The starting design was a nanobody directed at the flagellar protein FliT from Alteromonadaceae, and it lay across the target's helices, holding on mainly through CDR1 and CDR3. All structures and binding outcomes here are predictions, with no experimental measurement behind them.

Target sequence: MKKNELNHALTPEPLRSINQEIAELLEQEDDGQKYAQLLGLVESRDNIIQSHLNALDGEPRRHFAEQELEVNNRLMEMAQSLLKSAKQDVTQFVRSQAAIKKYK

Starting nanobody: EVQLQASGGGLVQAGGSLRLSCAASGSLALLYDVAWYRQSPGKERELVAKSHDGSTTYADSVKGRFTISNDAAKNTVDLQMNSLKPEDTAVYYCNADAYQVLFLTPQRGDVWGQGTQVTVSS

A model of the two together, with the target as the first chain:
């Protein structure tokens, strides 16, 4: 199975499926709908992550959350050209996370 | 969007202890670079303790008495205050970088919380 940079050992199956759809979308040529499609997939992705975190607590919850912050850096890198024109603060997040995650 | 909440203040006798907690709104945020400040009436706000990349720094006036620590079970960053003195009476504030896990949620550094009153009676 091809490696997906958005997955890790703790990624649940619904999240793996949506991450695969995102990776496939980003490899396609842009027919003018790529940004809107990406936004829809990322919204679904956030809902899955929220549901998964709500089912965790303590150290497992924190550990998964920390892994997902790292994944967000990779997602931003993969989608940078499409997201830079959007009114999103993702760029600030990526820069802050890189500095913080270096030590944790 | 994201807000911090400092809690755990109260009235205590000199020599007593209190534990303050700092938490982000919503269980989906992680706190980094947490710092505790305090402000007494008529004085400027002063740094009490901060945590950065596993290192801790304390004001000289609280060294050996106060300890900053993470509580993973509660998802808080706490300030344990022991051997309290009347001069520790102040409103205590926490400050942090707070990061939401959800990708489309705006991220904010340098987030402050509401203060919590600590009063130490002589």

Residues are numbered sequentially along each chain, not by an antibody scheme. The centre of the interface was a hydrophobic stretch of the binder's CDR3, made of V101, L102, F103 and L104. Its side chains covered target residues including L39, V42, I49, L53 and M76, while its backbone hydrogen-bonded to the target's D46 and N72. Nearby, binder Y99 rested on target L69, S96 and Q97. From CDR1, S27 hydrogen-bonded to target R61, and L28, L30 and Y32 lined the helices. The framework added a hydrogen bond from its N75 to target R62.

Each variant was compared with its parent, the best design up to that point.

## Variant 1: Y32E/A98P

With Y32E in CDR1 and A98P in CDR3, the nanobody was far less likely to bind, by the model. Binder Y32 had leaned on target L69, while binder A98 had no stable contact. The variant could not be placed reliably. A charge beside a leucine or a proline distorting CDR3 could each have been responsible.

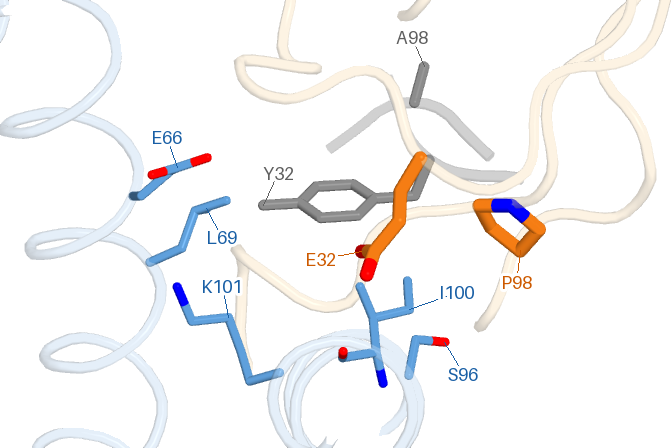
Y32E/A98P is overlaid on the parent's pose, with old side chains in gray, new ones in orange and target residues, including E66, L69 and S96, in blue. Here and below, any dashes link polar atoms that lie close in one sampled model; the text counts only contacts that most of the models share.

## Variant 2: L30V/Y32P

The CDR1 pair L30V/Y32P was expected to reduce affinity. Binder L30 had spanned target R62, A65, E66 and L69, but the shorter valine only grazed E66, and proline gave up the tyrosine's contact with L69. The binder shifted, gaining backbone hydrogen bonds to target R61 while its L28 left target Q50 and L53. The new bonds apparently did not repay the lost packing.

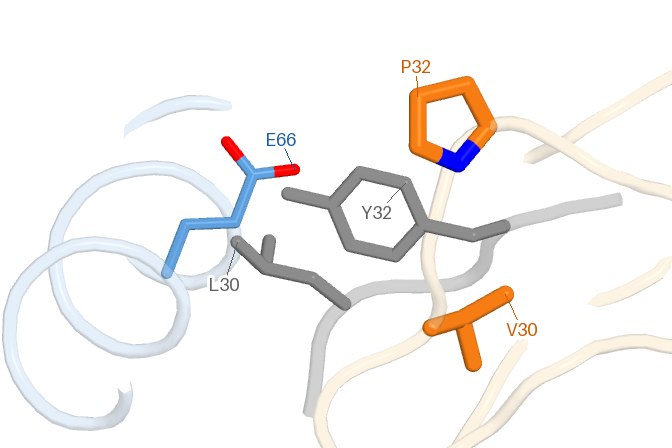
L30V/Y32P is shown near target E66, with the parent laid onto the new pose.

## Variant 3: L102R/P106E

Two CDR3 mutations, L102R/P106E, left predicted affinity about the same. Arginine kept the leucine's contact with target D46 but not with I49 or Q50, and binder V101 lost its backbone bond to target N72. The glutamate, replacing a proline with no steady partner, formed a salt bridge to target R95. Gain and loss may have cancelled, and the parent stayed.

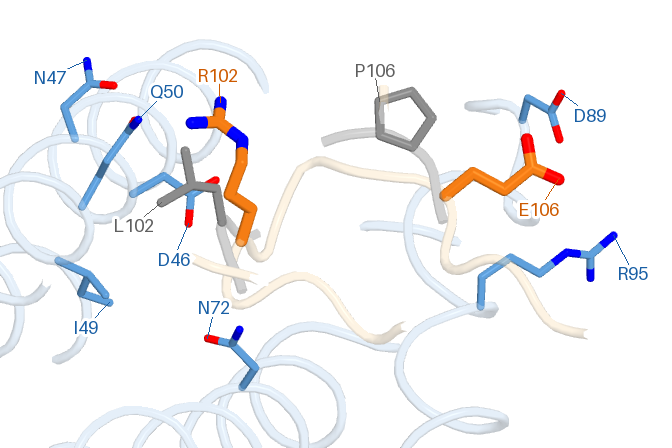
L102R/P106E appears with target D46, I49, Q50 and R95.

## Variant 4: S27A/Y99E

S27A/Y99E, in CDR1 and CDR3, made binding less likely in the model. Alanine lacks serine's hydroxyl, and the hydrogen bonds to target R61 disappeared. Glutamate still reached target L69, but no longer covered S96 and Q97 as the tyrosine had. The pose also shifted, and binder L28 left target Q50. Either mutation could have done the harm.

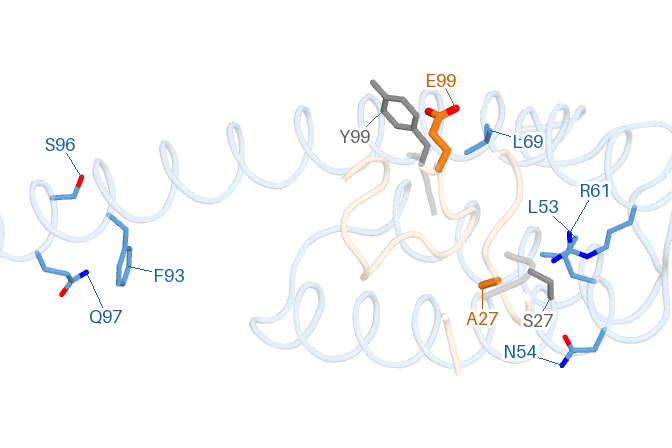
S27A/Y99E is drawn with target R61, L69, S96 and Q97.

## Variant 5: S27E/L28Y

Changing two CDR1 neighbours, S27E/L28Y, was expected to enhance affinity. Binder E27 gave up the serine's hydrogen bonds to target R61 and found no lasting partner. Where leucine had touched target Q50 and L53, the new tyrosine lay against R61 and A65. In CDR3, Y99 gained target K102 and Y103, and Q107 gained target A99.

An aromatic ring offers a broad face to an arginine side chain, which may explain the gain, though neither mutation was tested alone. This variant became the parent.

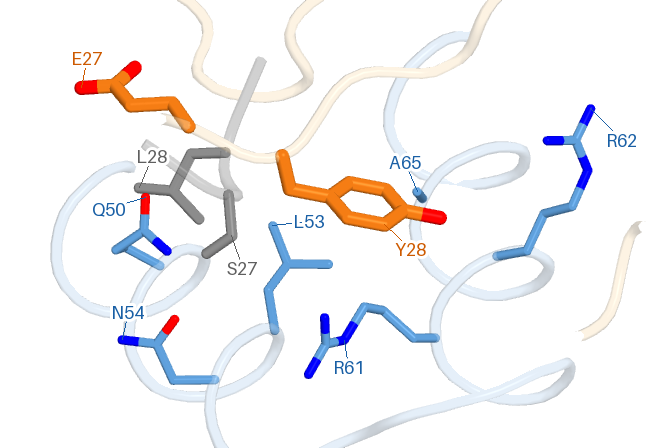
S27E/L28Y is shown among target Q50, L53, R61 and A65.

## Variant 6: D97R

Reversing a CDR3 charge with D97R made no appreciable difference to expected affinity. The aspartate had only brushed target K102, and arginine made no steady contact. Binder Y99 also lost K102, suggesting that this lysine contributed little. The mutation was not kept.

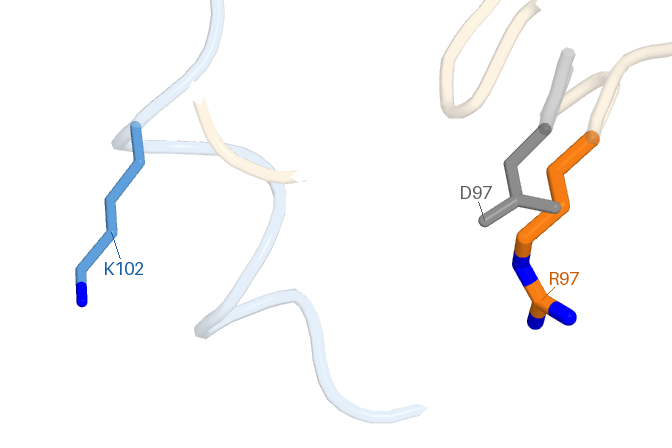
D97R is shown with target K102.

## Variant 7: F103H

By the model, the single CDR3 mutation F103H left the nanobody far less likely to bind. In the parent, phenylalanine nestled among target V42, N72, L75, M76, F93 and Q97, with backbone bonds to D46 and S96. With histidine, no dependable pose emerged. A smaller, polar ring probably suited this largely hydrophobic pocket poorly.

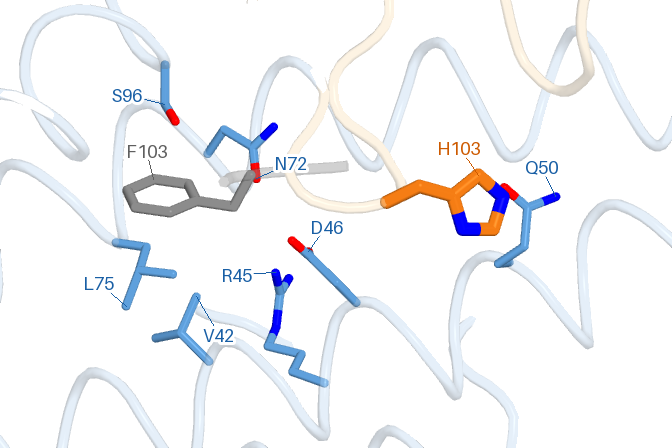
F103H is overlaid on the parent's pose beside target V42, D46, N72 and L75.

## Variant 8: L30N

The CDR1 variant L30N was about as likely to bind as its parent, by the model. Leucine had covered target R62, A65, E66 and L69, whereas asparagine hydrogen-bonded to target Q50 and R61. The binder adopted a different pose, so this did not show that a polar residue suited the original patch. Leucine was retained.

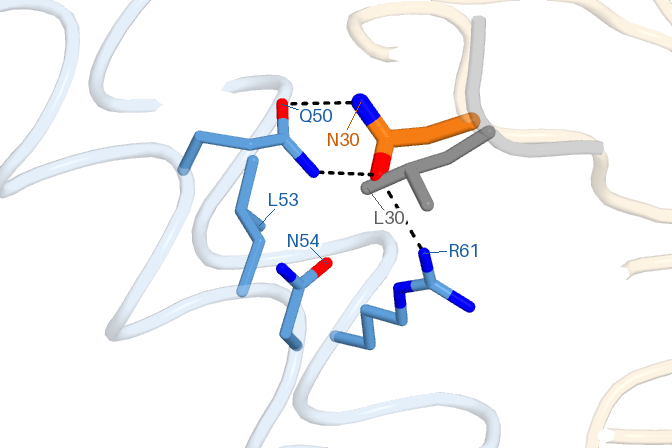
L30N appears near target Q50 and R61, with the parent laid onto the new pose.

## Variant 9: Y32W/F103L

A large drop in affinity was predicted for Y32W/F103L. In CDR1, tryptophan kept the contact that this parent's tyrosine made with target Y103 and added E66. In CDR3, leucine held on to target V42, N72 and D46, but lost L75, M76, F93, Q97 and the backbone bond to S96. An underfilled pocket seemed the likelier cause, although the tryptophan may have contributed.

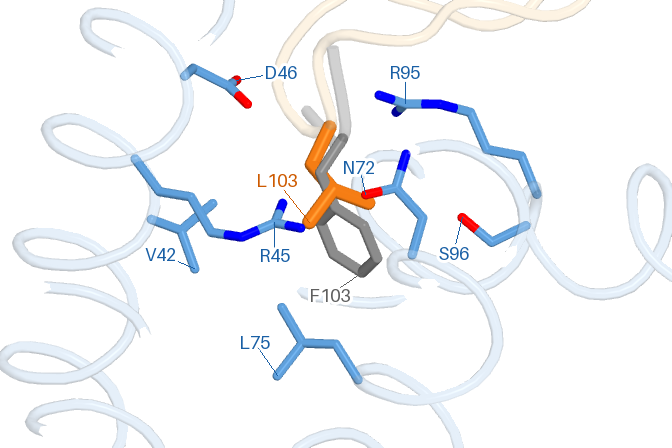
F103L is drawn with target V42, D46, N72 and L75.

## Variant 10: Y28G/L104Y

Y28G/L104Y was expected to reduce affinity sharply. Glycine removed the CDR1 ring that had rested on target R61 and A65. Tyrosine put a larger, more polar group where the CDR3 leucine had fitted against target L39, V42 and E43. The model found no convincing placement, leaving both lost packing and crowding as possible causes.

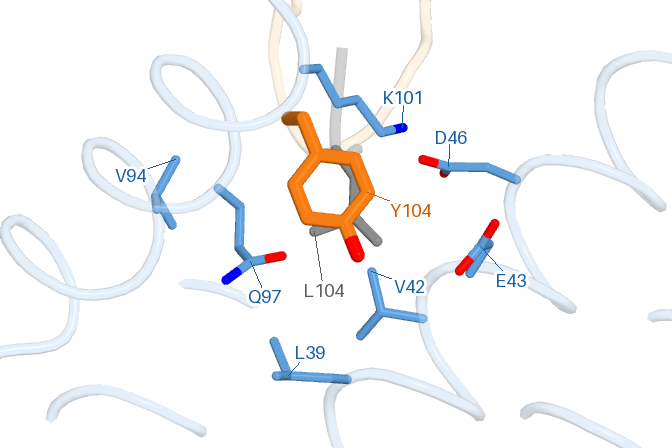
L104Y is shown beside target L39, V42, E43 and D46.

## Variant 11: L31M/D97E

Predicted affinity was essentially unchanged by the conservative pair L31M/D97E. In CDR1, methionine skimmed target R62 just as leucine had, and in CDR3, glutamate dropped a faint contact with target K102. Binder N75 lost its hydrogen bond to R62 at no evident cost. Both mutated positions seemed peripheral, and neither change was carried forward.

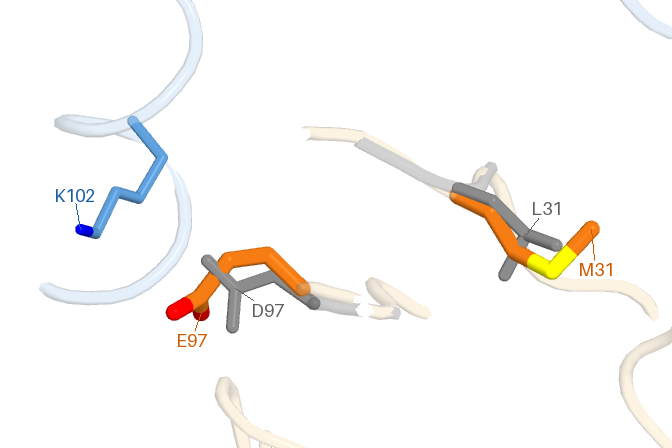
L31M/D97E appears with target K102.

## Variant 12: D97Y

With D97Y in CDR3, the model judged binding less likely. Tyrosine lost the light contact with target K102, but so had arginine and glutamate, without penalty. This time the pose shifted: binder Y99 left target K102 and Y103, and binder V101 left target L53. The ring may have acted indirectly, by changing how the loop sat.

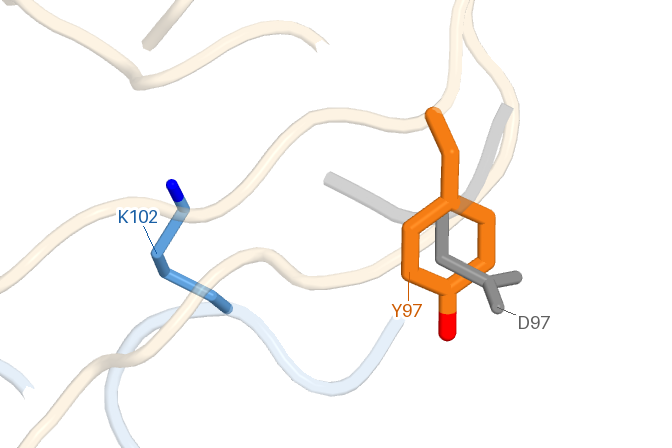
D97Y is drawn with target K102.

## Variant 13: Q107N

Shortening a CDR3 side chain by one carbon, Q107N, made the nanobody more likely to bind, by the model. Glutamine had rested against target A99, whereas asparagine hydrogen-bonded to the backbone of target S96. Binder D33 also gained a salt bridge with target K101, while binder Y99 let go of target K102 and Y103.

The shorter side chain plausibly held its amide at a better distance from the backbone of this target loop. Q107N joined S27E/L28Y in the new parent.

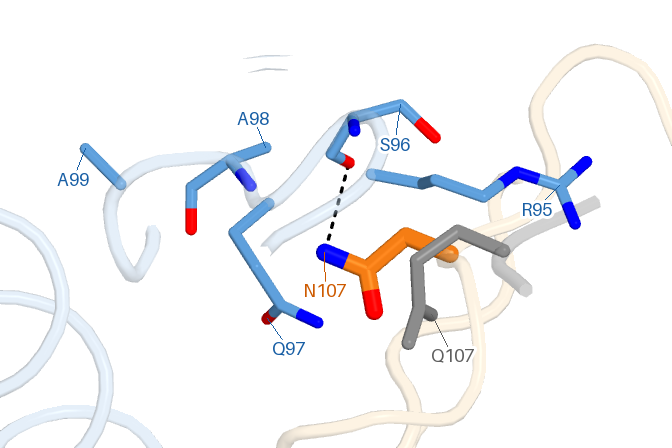
Q107N is shown along target residues R95 to A99.

## Variant 14: Y32L/G54P

Y32L in CDR1 together with G54P in CDR2 was expected to reduce affinity greatly. The tyrosine had lain against target L69, but leucine only grazed R62, and binder N75 lost its bond to that arginine. Binder position 54 had no steady contact before or after. Proline there may have strained CDR2, so the loss could not be assigned to the missing ring alone.

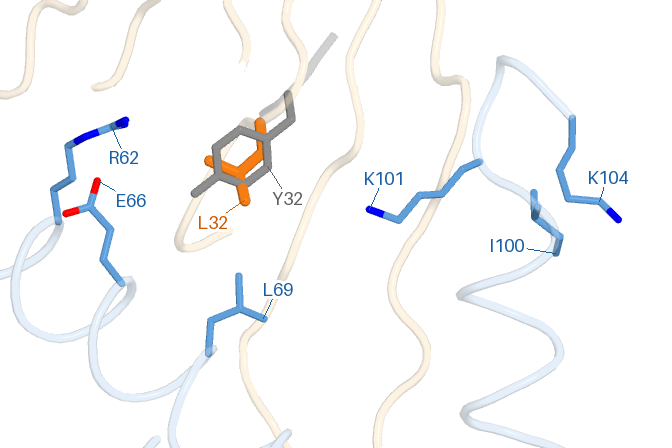
Y32L appears among target R62, E66 and L69.

## Variant 15: N107Y

Expected affinity fell with the CDR3 mutation N107Y. The asparagine's hydrogen bond to the backbone of target S96 gave way to a glancing contact. This supported the idea that the site favoured a well-placed small polar group over bulk.

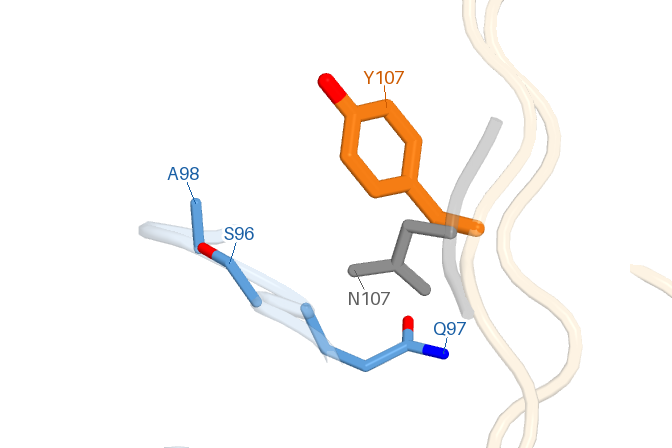
N107Y is drawn beside target S96, Q97 and A98.

## Variant 16: L102V

L102V, in CDR3, made binding far less likely, by the model. Valine still touched target D46 and Q50 but fell short of I49. The backbone bond to target N72 passed from binder V101 to V102, and V101 bonded to target Q50 instead. Although binder Y28 gained target L53, the salt bridge to target K101 and the hydrogen bond to target R62 were lost. A shorter side chain, branched close to the backbone, may have disturbed the fit of the whole loop.

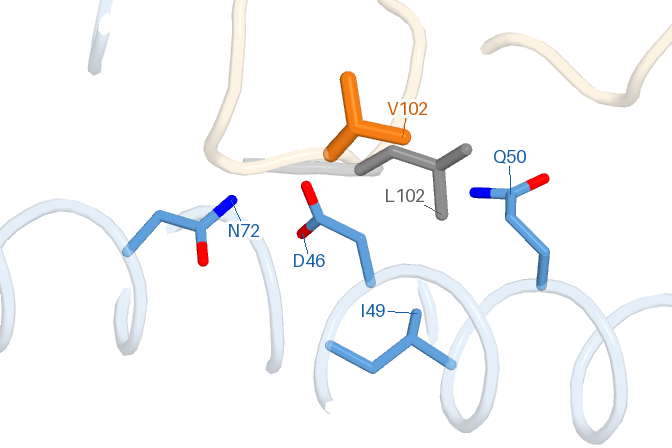
L102V is shown with target D46, I49, Q50 and N72.

## Variant 17: Y28R/L102A

For Y28R/L102A, the prediction was much weaker affinity. In CDR1, arginine abandoned the tyrosine's site on target R61 and A65 and formed salt bridges with E43 and D46. In CDR3, alanine lost target I49 and Q50 and only skimmed D46 and N72. The pose shifted, taking binder L30 off target R62, A65 and E66. New charge pairs apparently could not replace that packing.

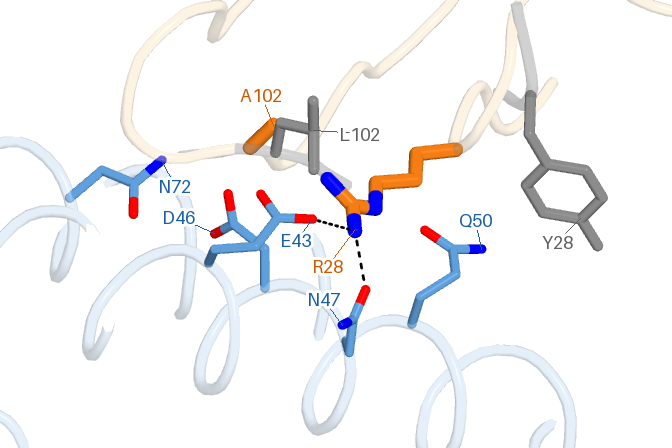
Y28R/L102A appears near target E43, D46 and Q50, with the parent laid onto the new pose.

## Variant 18: P106I

The CDR3 mutation P106I was expected to reduce affinity. Proline had lightly touched target R95 and S96, and isoleucine brushed only R95. Elsewhere, binder D33 lost its salt bridge to target K101, and binder V101 lost target E68. Proline may have helped shape the loop, though glutamate had been tolerated here earlier, alongside L102R.

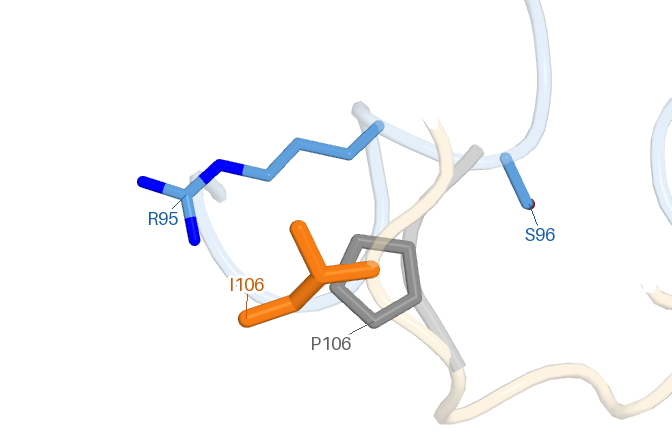
P106I is drawn with target R95 and S96.

## Variant 19: Y32E/N107Q

The model made Y32E/N107Q far less likely to bind. In CDR1, glutamate traded the contact with target L69 for a salt bridge to K102 and a hydrogen bond to Y103. In CDR3, restoring glutamine removed the bond to the backbone of target S96. Binder D33 and N75 also lost their polar links to the target. Undoing Q107N probably explained part of the drop, and losing the tyrosine may have deepened it.

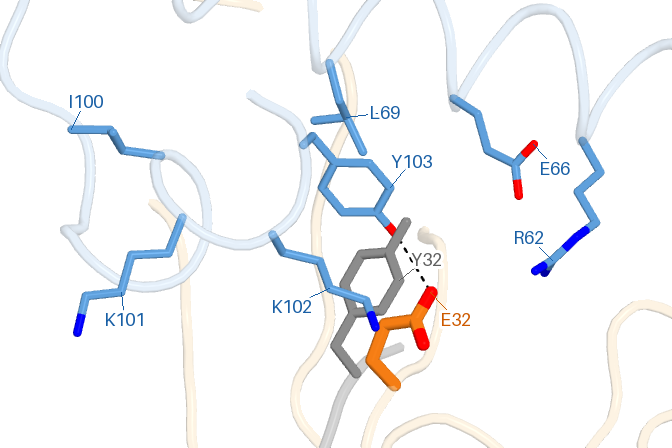
Y32E is shown among target L69, K101, K102 and Y103.

## The final design and what the predictions favour

The best design was variant 13, carrying S27E/L28Y/Q107N. By the model, it was far more likely to bind than the starting nanobody, and its interface was predicted with confidence.

Final nanobody: EVQLQASGGGLVQAGGSLRLSCAASGEYALLYDVAWYRQSPGKERELVAKSHDGSTTYADSVKGRFTISNDAAKNTVDLQMNSLKPEDTAVYYCNADAYQVLFLTPNRGDVWGQGTQVTVSS

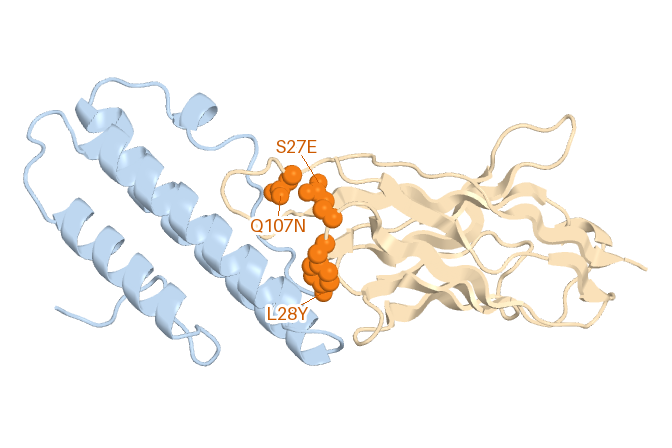
The whole final complex shows the target in pale blue and the binder in pale orange, with the side chains changed by S27E/L28Y/Q107N as orange spheres.

Above all, the predictions favoured a hydrophobic CDR3 stretch whose backbone could bond to target D46 and N72. That meant V101 against target L53 and A65, a leucine at 102 long enough to reach target I49, a phenylalanine at 103 among target V42, L75, M76 and F93, and L104 beside target L39. Valine at 102 and histidine at 103 were each very costly alone, while arginine at 102 was tolerated in company with P106E.

Around that core, they favoured binder Y28 on target R61 and A65, introduced together with E27, and a short amide at binder 107 reaching the backbone of target S96. Binder L30, Y32 and Y99 gathered around target L69. Every variant replacing Y32 fared worse, though each carried a second mutation. Binder positions 31 and 97 offered no gain with the residues tried.

The predictions argued against shrinking the core side chains, against tyrosine at binder 97 or 107 and isoleucine at 106, and against counting on new salt bridges to improve a design that had given up close packing on the target's helices.